The target is an ANR family transcriptional regulator from Pasteurellaceae, and this is its sequence: MTPSAKTERQFMYKEKAEAAARCEQLGNYQQAYNLWCEAMKLATTEKQKQWCSTRANYCHTWQGKRERVR

Our binder is an antibody Fv, and we start from these chains: VH: QVQLQQSGPRLVRPSQTLSLTCAISGDSITTSGVLWSWIRQSPSRGLEWLGRTFEQDEWFDDYAVSVKSRITVNPDTSRNQFTLQLNSVTPEDTALYYCARMPVMYGYNGRNGDYWGQGTLVTVSS VL: QSALTQPASVSGSPGQSITISCTGTSSEVVNPEIVSWYQQHPDKAPKVLLYEVSRRASGVSSRFSGSKSGNTASLTISGLQAEDQADYHCSSETKKREYVFGGGTKLTVL

Predicted complex (target, then binder):
């Protein structure tokens, strides 16, 4: 992976992870789950992959159980 | 260094409205990923979360079921503060009131702790 | 009345380990994956120790650890020290988006 391609992937990761976090904050757990899974595919470090996996599992666990923010 | 400074009256009469203010320094009330919360504590009920407000493109609120009919938490972006308004108080609302900034997601963006105000003891009595 | 039940008090000697329990009264109401623990010294605001059952907040000693089994979360304090004498509160979140606290546990270090 070239330095330029790695930098672009890291930027895309950050954008996707922020979108996932925003959905999770509002209780949109299905959408947040999907976004965390997409972010995990873009992750360039094991810490990023582990974080996305943990958040995706959290969103899956809450799905259908917690009221959404109205 | 985030600090929360509380202000408001310490004595309120029954049936009146309790109003408290939490002023924020070292942070913005519009900071994403945090919840601006009110909690109270009394010997009989312990810690009791009352409600919160937060901003994500617009303002959202969550309130405890026990006070939902009487509570409002208002952000004030121009003064960088938020307020608690609790209507129709009774002596059972006597408590030590705290404001707090709590992360939505601990461990994200360096947010691994809470910030609490100093506490305001409010007595509701005739 | 609390959706989370804690023992009223526990005690231990310096150097010992103690465990404080926090049990949800209804699994339909509280999410067992979002249990936090707070330490509160007299005349001070609570301070978060653990979040999401077992994750330590910033600056919290590894002597504080957490676990869960079913609807019961546990805070374990190893190597008790005099300054650990405080009130300990668990908390969780409900399906109604409420944040709830347990009744609190007074830890005495003898």
């Amino acid at each position: 992976m070239t330095p330029s391609a790695k930098t672009e992937r890291q930027f895309m990761y950050k954008e996707k992870a922020e979108a996932a976090a925003r959905c999770e904050q509002l209780g949109n757990y299905q959408q947040a789950y999907n976004l965390w899974c997409e972010a995990m595919k873009l992750a360039t470090t094991e810490k990023q992959k582990q974080w996305c996996s943990t958040r995706a599992n959290y969103c899956h666990t809450w799905q259908g159980k917690r009221e959404r923010v109205r | 260094q985030v600090q929360l400074q509380q202000s408001g009256p310490r004595l309120v009469r029954p049936s009146q409205t309790l109003s408290l203010t939490c002023a924020i320094s070292g942070d913005s009330i519009t900071t994403s990923g945090v919840l601006w919360s009110w909690i109270r504590q009394s010997p009989s009920r312990g810690l009791e979360w009352l409600g919160r407000t937060f901003e994500q493109d617009e303002w959202f609120d969550d309130y405890a079921v026990s006070v939902k009919s009487r509570i409002t938490v208002n952000p004030d972006t121009s003064r960088n503060q938020f307020t608690l308004q609790l209507n129709s108080v009774t002596p059972e609302d006597t408590a030590l009131y705290y404001c707090a900034r709590m992360p939505v997601m601990y461990g994200y963006n360096g947010r691994n702790g809470d910030y609490w105000g100093q506490g305001t003891l409010v007595t509701v009595s005739s | 009345q609390s959706a989370l039940t804690q023992p009223a008090s526990v005690s231990g000697s310096p150097g010992q380990s103690i465990t404080i329990s926090c049990t949800g009264t209804s699994s339909e109401v509280v999410n067992p994956e979002i249990v936090s623990w707070y330490q509160q010294h007299p005349d001070k605001a609570p301070k978060v120790l653990l979040y999401e059952v077992s994750r330590r907040a910033s600056g919290v000693s590894s002597r504080f650890s957490g676990s869960k089994s079913g609807n019961t979360a546990s805070l374990t304090i190893s190597g008790l020290q005099a300054e650990d004498q405080a009130d300990y509160h668990c908390s969780s979140e409900t399906k109604k988006r409420e944040y709830v606290f347990g009744g609190g546990t007074k830890l005495t270090v003898l």

The site we will look at is largely helical. One stretch of the target offers Glu18, Ala21, Arg22, Gln25 and Leu26. Another offers Arg55 among the aromatic rings of Trp51, Tyr58 and Trp62, and leads into a highly charged loop from Lys65 to Arg70.

Binder residues always carry the label VH or VL, and numbering runs sequentially along each chain, without an antibody numbering scheme. Every structure and binding effect here is predicted, and none is measured. We compare each candidate with the running best, initially the starting design, which cannot be placed on the target with confidence.

We begin with VH V104M, and the binder bearing it is predicted to stick to the target worse than the running best. This CDR-H3 mutation trades a compact, branched side chain for a longer, flexible one. Neither version has a reliable pose, so contacts cannot tell us why.

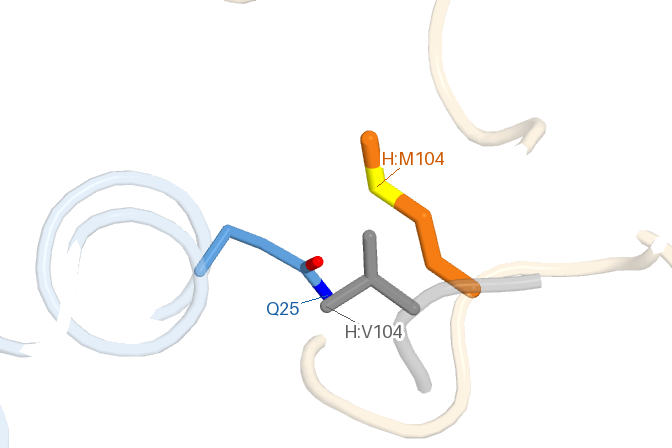
VH V104M is shown beside target Gln25, with the old side chain gray, the new one orange and the target blue. Throughout, dashed lines are the polar contacts of just the one model drawn; the text follows the consensus of the predictions, so the two can differ.

VH D114G, also in CDR-H3, seems to diminish predicted affinity. Glycine removes a negative charge and frees the backbone, which might loosen the loop, but the placement remains uncertain.

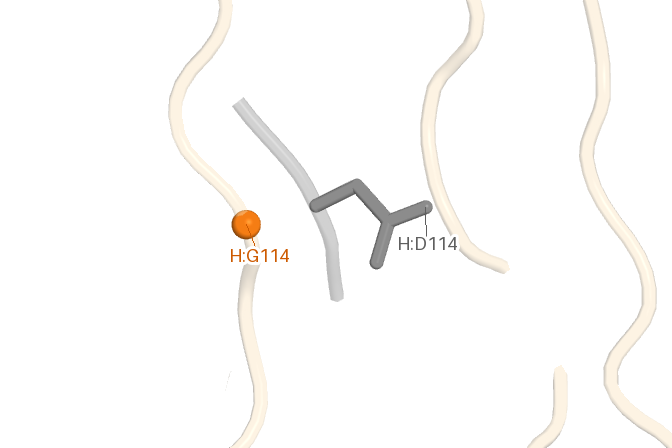
VH D114G is shown with no target residue near enough to draw.

A quick look at VL K96L: it seems to hurt modelled binding. Leucine puts a neutral hydrocarbon where CDR-L3 had a positive charge. Perhaps that charge matters, though we have no trustworthy contacts to check.

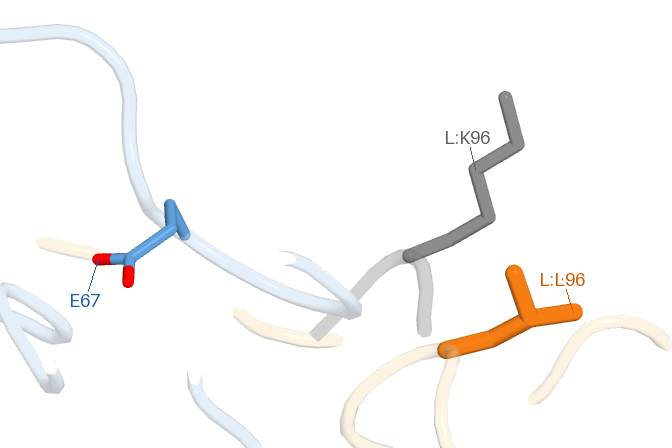
VL K96L is shown with target Glu67.

In the VH G33A/VL T94A variant, the computed interaction with the target is weakened. CDR-H1 gains a methyl group while CDR-L3 loses a branched side chain and its hydroxyl. With no settled pose, and two mutations at once, we cannot blame either.

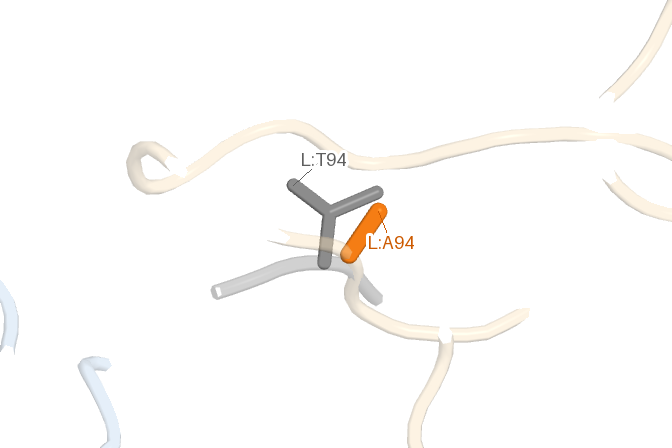
VL T94A is shown with the old binder laid onto the new pose and no target residue within drawing range.

As for VH Q56R, this candidate is expected to bind the target more loosely. A neutral amide in CDR-H2 becomes a longer, positive side chain. The pose is unresolved before and after, leaving the loss unexplained.

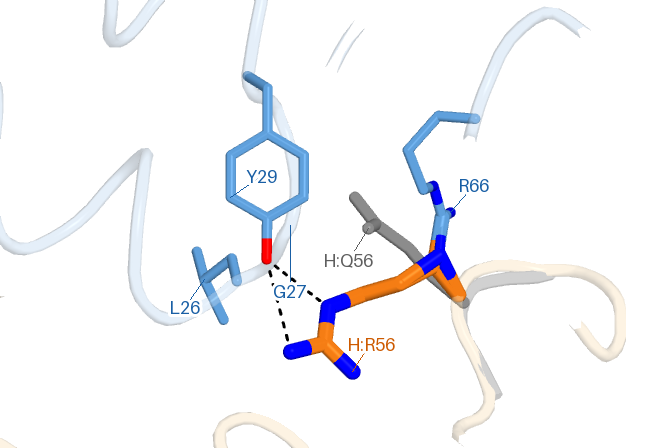
VH Q56R is shown with target Leu26, Gly27, Tyr29 and Arg66, the old binder laid onto the new pose.

Predicted binding after VH D57R/VL E93K is reduced. Two acids, in CDR-H2 and CDR-L3, become bases. That may suit a site rich in arginine poorly, but there is no dependable pose to confirm it. The starting design is still the running best.

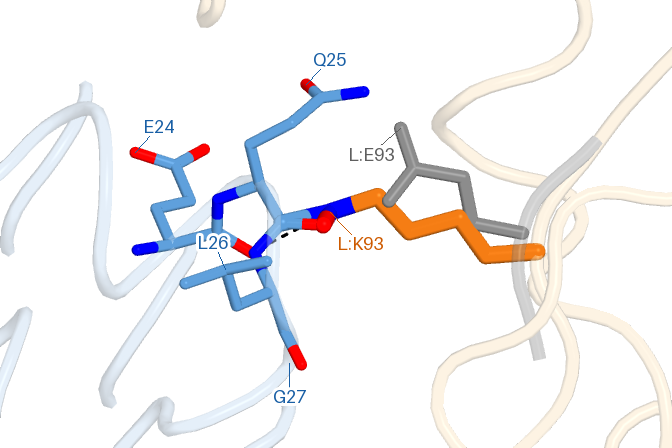
VL E93K is shown with target Glu24, Gln25, Leu26 and Gly27, the old binder laid onto the new pose.

The binder bearing VH Y106P/VL K96R is predicted to stick far better than the running best. We now have a confident pose, in which VH Pro106 of CDR-H3 just grazes target Trp51 and VL Arg96 of CDR-L3 rests against target Glu67. Proline may stiffen its loop or relieve crowding by the old ring, while arginine keeps a positive charge beside an acid. We cannot divide the credit, and both mutations are carried forward.

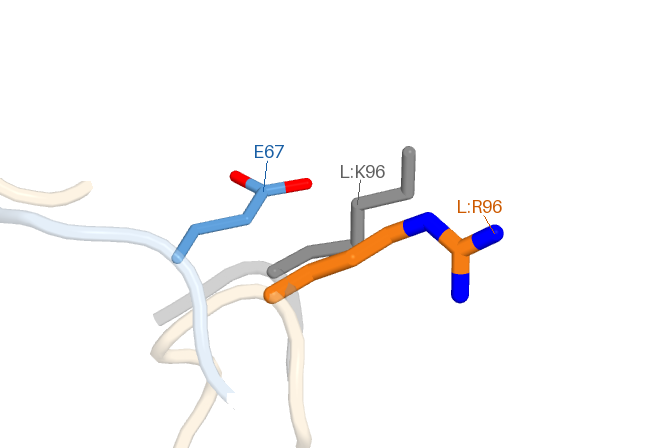
VL K96R is shown with target Glu67.

VH G33S/F54L seems to diminish predicted affinity sharply. Beforehand, VH Gly33 brushes target Gln25, and VH Phe54 of CDR-H2 lies against target Gln25, Leu26 and Val69. Afterwards the pose is no longer reliable. Leucine may fail to span helix and loop as the flat ring does, although the serine could also contribute.

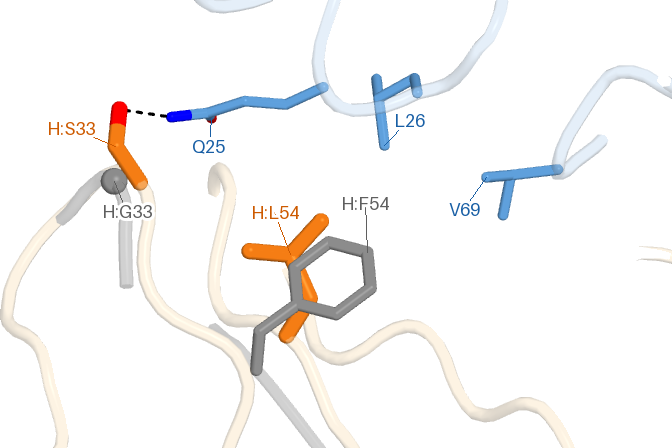
VH G33S/F54L is shown with target Gln25, Leu26 and Val69.

A quick look at VH G33Y: it seems to help modelled binding. Where glycine hardly reached target Gln25, tyrosine packs against target Glu18, Ala21 and Gln25 and hydrogen bonds to that glutamate. The ring plausibly covers unused helix surface while offering the acid a polar partner. The gain comes even though VL Arg55 now sits near the like charge of target Arg55. We keep this mutation.

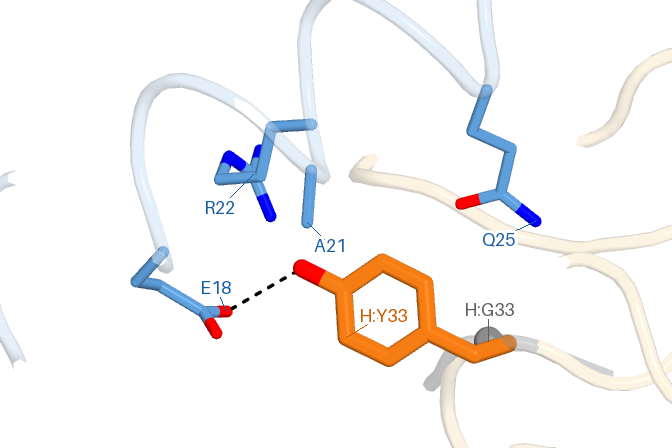
VH G33Y is shown with target Glu18, Ala21, Arg22 and Gln25.

In the VL E52D variant, the computed interaction is weakened. This CDR-L2 position forms a salt bridge with target Arg55 with either acid. Elsewhere, VH Tyr108 even gains a hydrogen bond to the backbone of target Glu18, and VL Glu93 gains packing against target Tyr58. The contacts therefore do not explain the loss, though the shorter aspartate might hold the bridge less comfortably. Glutamate stays.

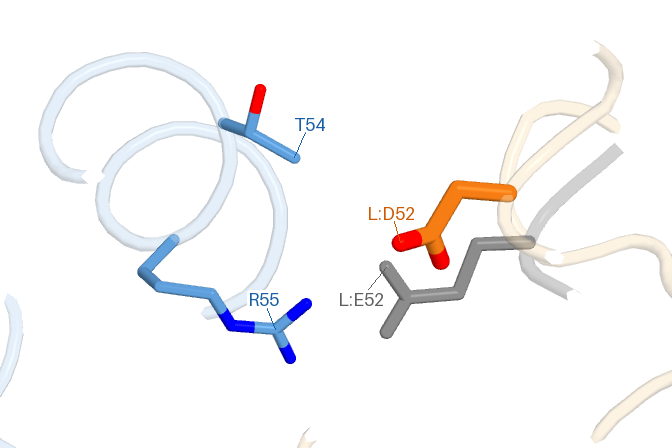
VL E52D is shown with target Thr54 and Arg55.

Turning to VH G107I/VL T94D, this candidate is expected to bind much more loosely. In the running best, VH Gly107 of CDR-H3 skims target Trp51, and VL Thr94 makes a backbone hydrogen bond with target Arg66. The candidate has no dependable pose. Isoleucine may crowd a tight turn, or aspartate may disturb CDR-L3, and we cannot separate the two.

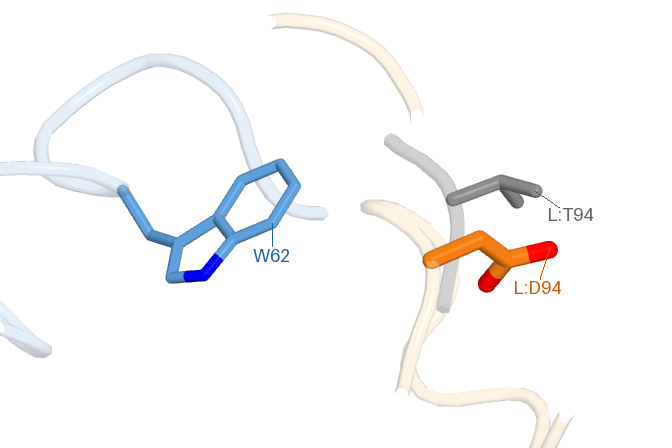
VL T94D is shown with target Trp62.

Predicted binding after VH F54H/Y108N is greatly reduced. VH Phe54 had been covering target Gln25, Leu26 and Val69, while VH Tyr108 of CDR-H3 lay against target Ala21 and Trp51 and hydrogen bonded to target Glu18. With smaller, more polar residues at both positions, confidence in the pose disappears. Lost hydrophobic packing is a reasonable inference, but both replacements of VH Phe54 have come with a second mutation.

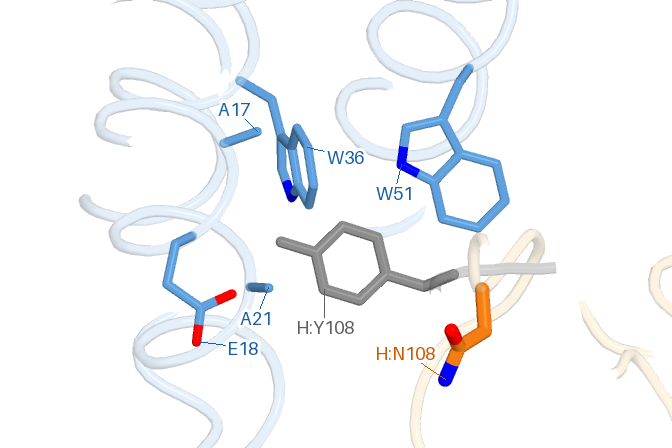
VH Y108N is shown with target Ala17, Glu18, Ala21, Trp36 and Trp51, the variant laid onto the earlier design's pose.

The binder bearing VL K95R is predicted to stick about as well as the running best. This CDR-L3 residue keeps its backbone hydrogen bond to the backbone of target Glu67. The arginine adds packing against target Lys65, and VL Asn31 meets target Thr61, while VL Arg97 loses its packing against target Arg66. It looks like an even trade between two long, positive side chains, and the running best retains lysine.

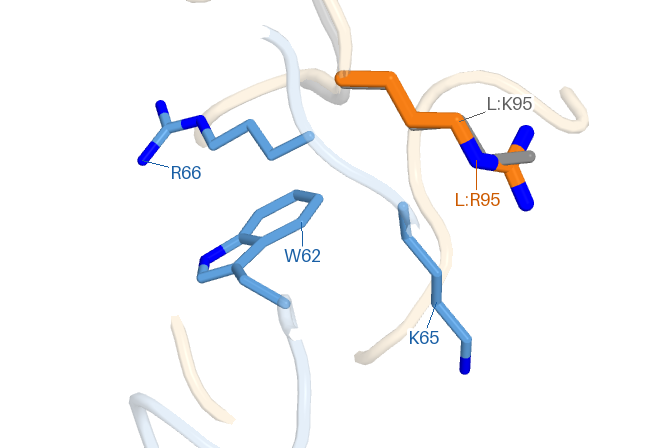
VL K95R is shown with target Trp62, Lys65 and Arg66.

VL E33M seems to enhance predicted affinity. Neither glutamate nor methionine at this CDR-L1 position makes a lasting contact with the target, so direct contacts offer no explanation. The effect could be indirect, perhaps through the shape of the loop that carries its neighbours VL Pro32 and VL Ile34. The methionine joins the running best.

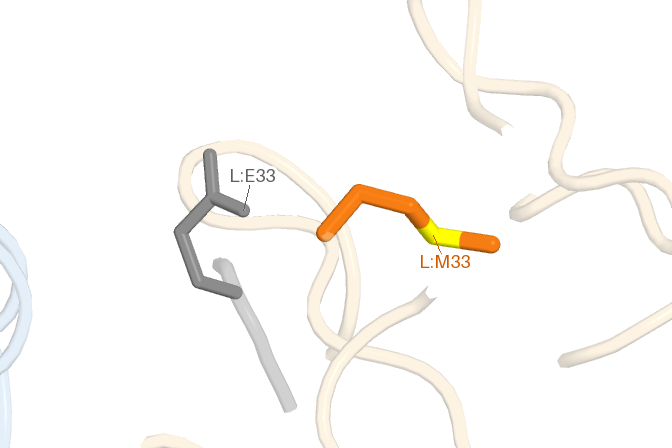
VL E33M is shown with the old binder laid onto the new pose and no target residue close enough to draw.

A quick look at VH Y33G/VL R97G: it seems to hurt modelled binding badly. VH Tyr33 had its hydrogen bond to target Glu18 and packing that extended over target Ala21, Arg22 and Gln25. VL Arg97 of CDR-L3 lay along target Arg66, Glu67 and Val69, despite sharing a charge with the first. With both side chains gone, the pose becomes uncertain. We have already seen tyrosine outperform glycine by itself, so its removal probably explains part of the loss, but the arginine's share is unknown.

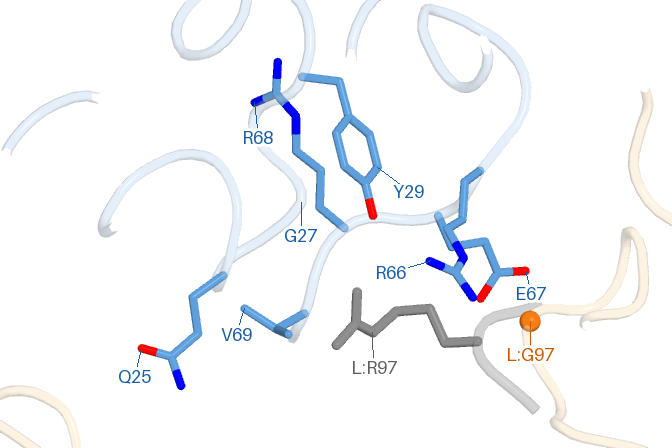
VL R97G is shown with target residues including Gln25, Arg66, Glu67 and Val69, the variant laid onto the earlier design's pose.

In the VL R96Y variant, the computed interaction is greatly weakened. Arginine rested against target Glu67, whereas tyrosine finds no steady partner. The change spreads, too. VH Phe54 and VH Phe60 both leave target Val69, and VL Lys95 loses the packing it has by now against target Lys65. Target Arg68 instead packs against VH Phe60, forms a salt bridge with VH Asp62 and approaches the like charge of VL Arg97. Together with the earlier leucine, this suggests that the position prefers a long, positive side chain next to the target's acid.

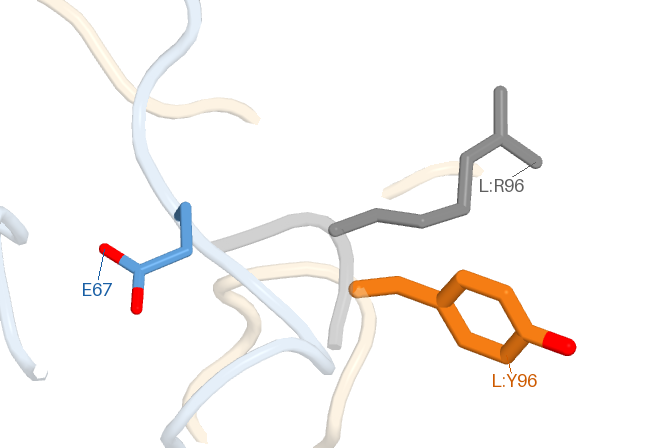
VL R96Y is shown with target Glu67.

As for VL K95Y, this candidate is expected to bind far more loosely. Tyrosine still touches target Lys65 and adds target Trp62, but the backbone hydrogen bond to target Glu67 is gone, as is the packing of VL Arg96 there. Again VH Phe54 and VH Phe60 lose target Val69. New contacts do not make up for this: target Arg68 meets VH Phe54 and pairs with VH Asp62, and VL Arg97 hydrogen bonds to the backbone of target Glu67. We can infer that a bulky ring at either of these adjacent CDR-L3 positions shifts the target's loop into a poorer fit.

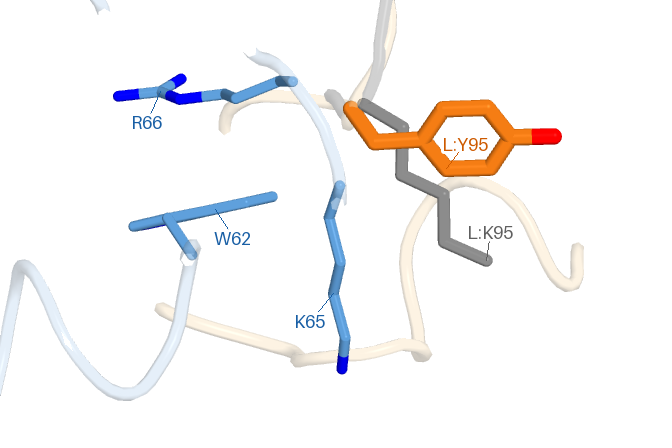
VL K95Y is shown with target Trp62, Lys65 and Arg66.

The best design overall carries VH G33Y/Y106P and VL E33M/K96R. It has a confident modelled interface and is predicted to bind far better than the start. Here is its sequence: VH: QVQLQQSGPRLVRPSQTLSLTCAISGDSITTSYVLWSWIRQSPSRGLEWLGRTFEQDEWFDDYAVSVKSRITVNPDTSRNQFTLQLNSVTPEDTALYYCARMPVMPGYNGRNGDYWGQGTLVTVSS VL: QSALTQPASVSGSPGQSITISCTGTSSEVVNPMIVSWYQQHPDKAPKVLLYEVSRRASGVSSRFSGSKSGNTASLTISGLQAEDQADYHCSSETKRREYVFGGGTKLTVL

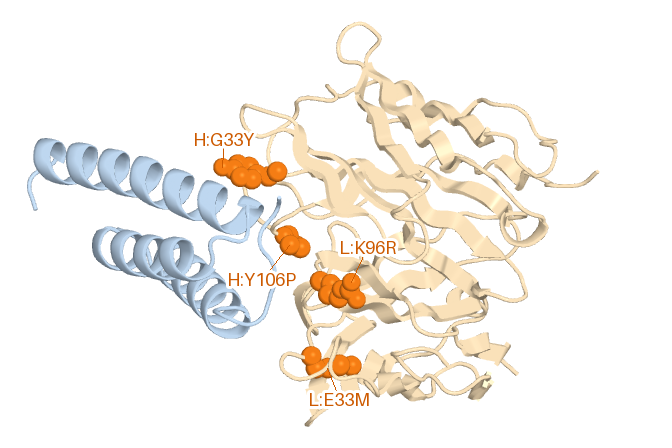
The whole final complex is shown with the target pale blue, the binder pale orange and the side chains that differ from the start as orange spheres.

So what does this target want from a binder? On its helices, the predictions favor broad aromatic and hydrophobic side chains. VH Tyr33, whose benefit we saw in isolation, joins VH Tyr108 in covering target Ala21 and hydrogen bonding to target Glu18. VH Phe54 and VH Phe60 bridge target Leu26 and Val69, and VH Val104 meets target Gln25. VH Met105 lies against target Trp51, and VL Pro32 and VL Ile34 against target Trp62, although those three binder positions were never varied.

Around that packing, the predictions favor acids facing the target's arginines: VH Asp57 with target Arg22, VL Glu52 with target Arg55, and VL Glu93 with target Arg66. VH Gln56 adds a hydrogen bond to the backbone of target Arg22. Along the target's loop, they favor backbone hydrogen bonds at VL Thr94 and VL Lys95, with lysine or arginine acceptable at the latter, and VL Arg96 beside target Glu67. VH Pro106 and VL Met33 belong to the favored design despite making little or no contact.

The predictions argue against tyrosine at VL positions 95 and 96, and against shortening VL Glu52. Less certainly, because the mutations came in pairs, they also argue against shrinking VH Phe54 or VH Tyr108, adding bulk at VH Gly107, stripping VL Arg97, or reversing the charges of the interface acids.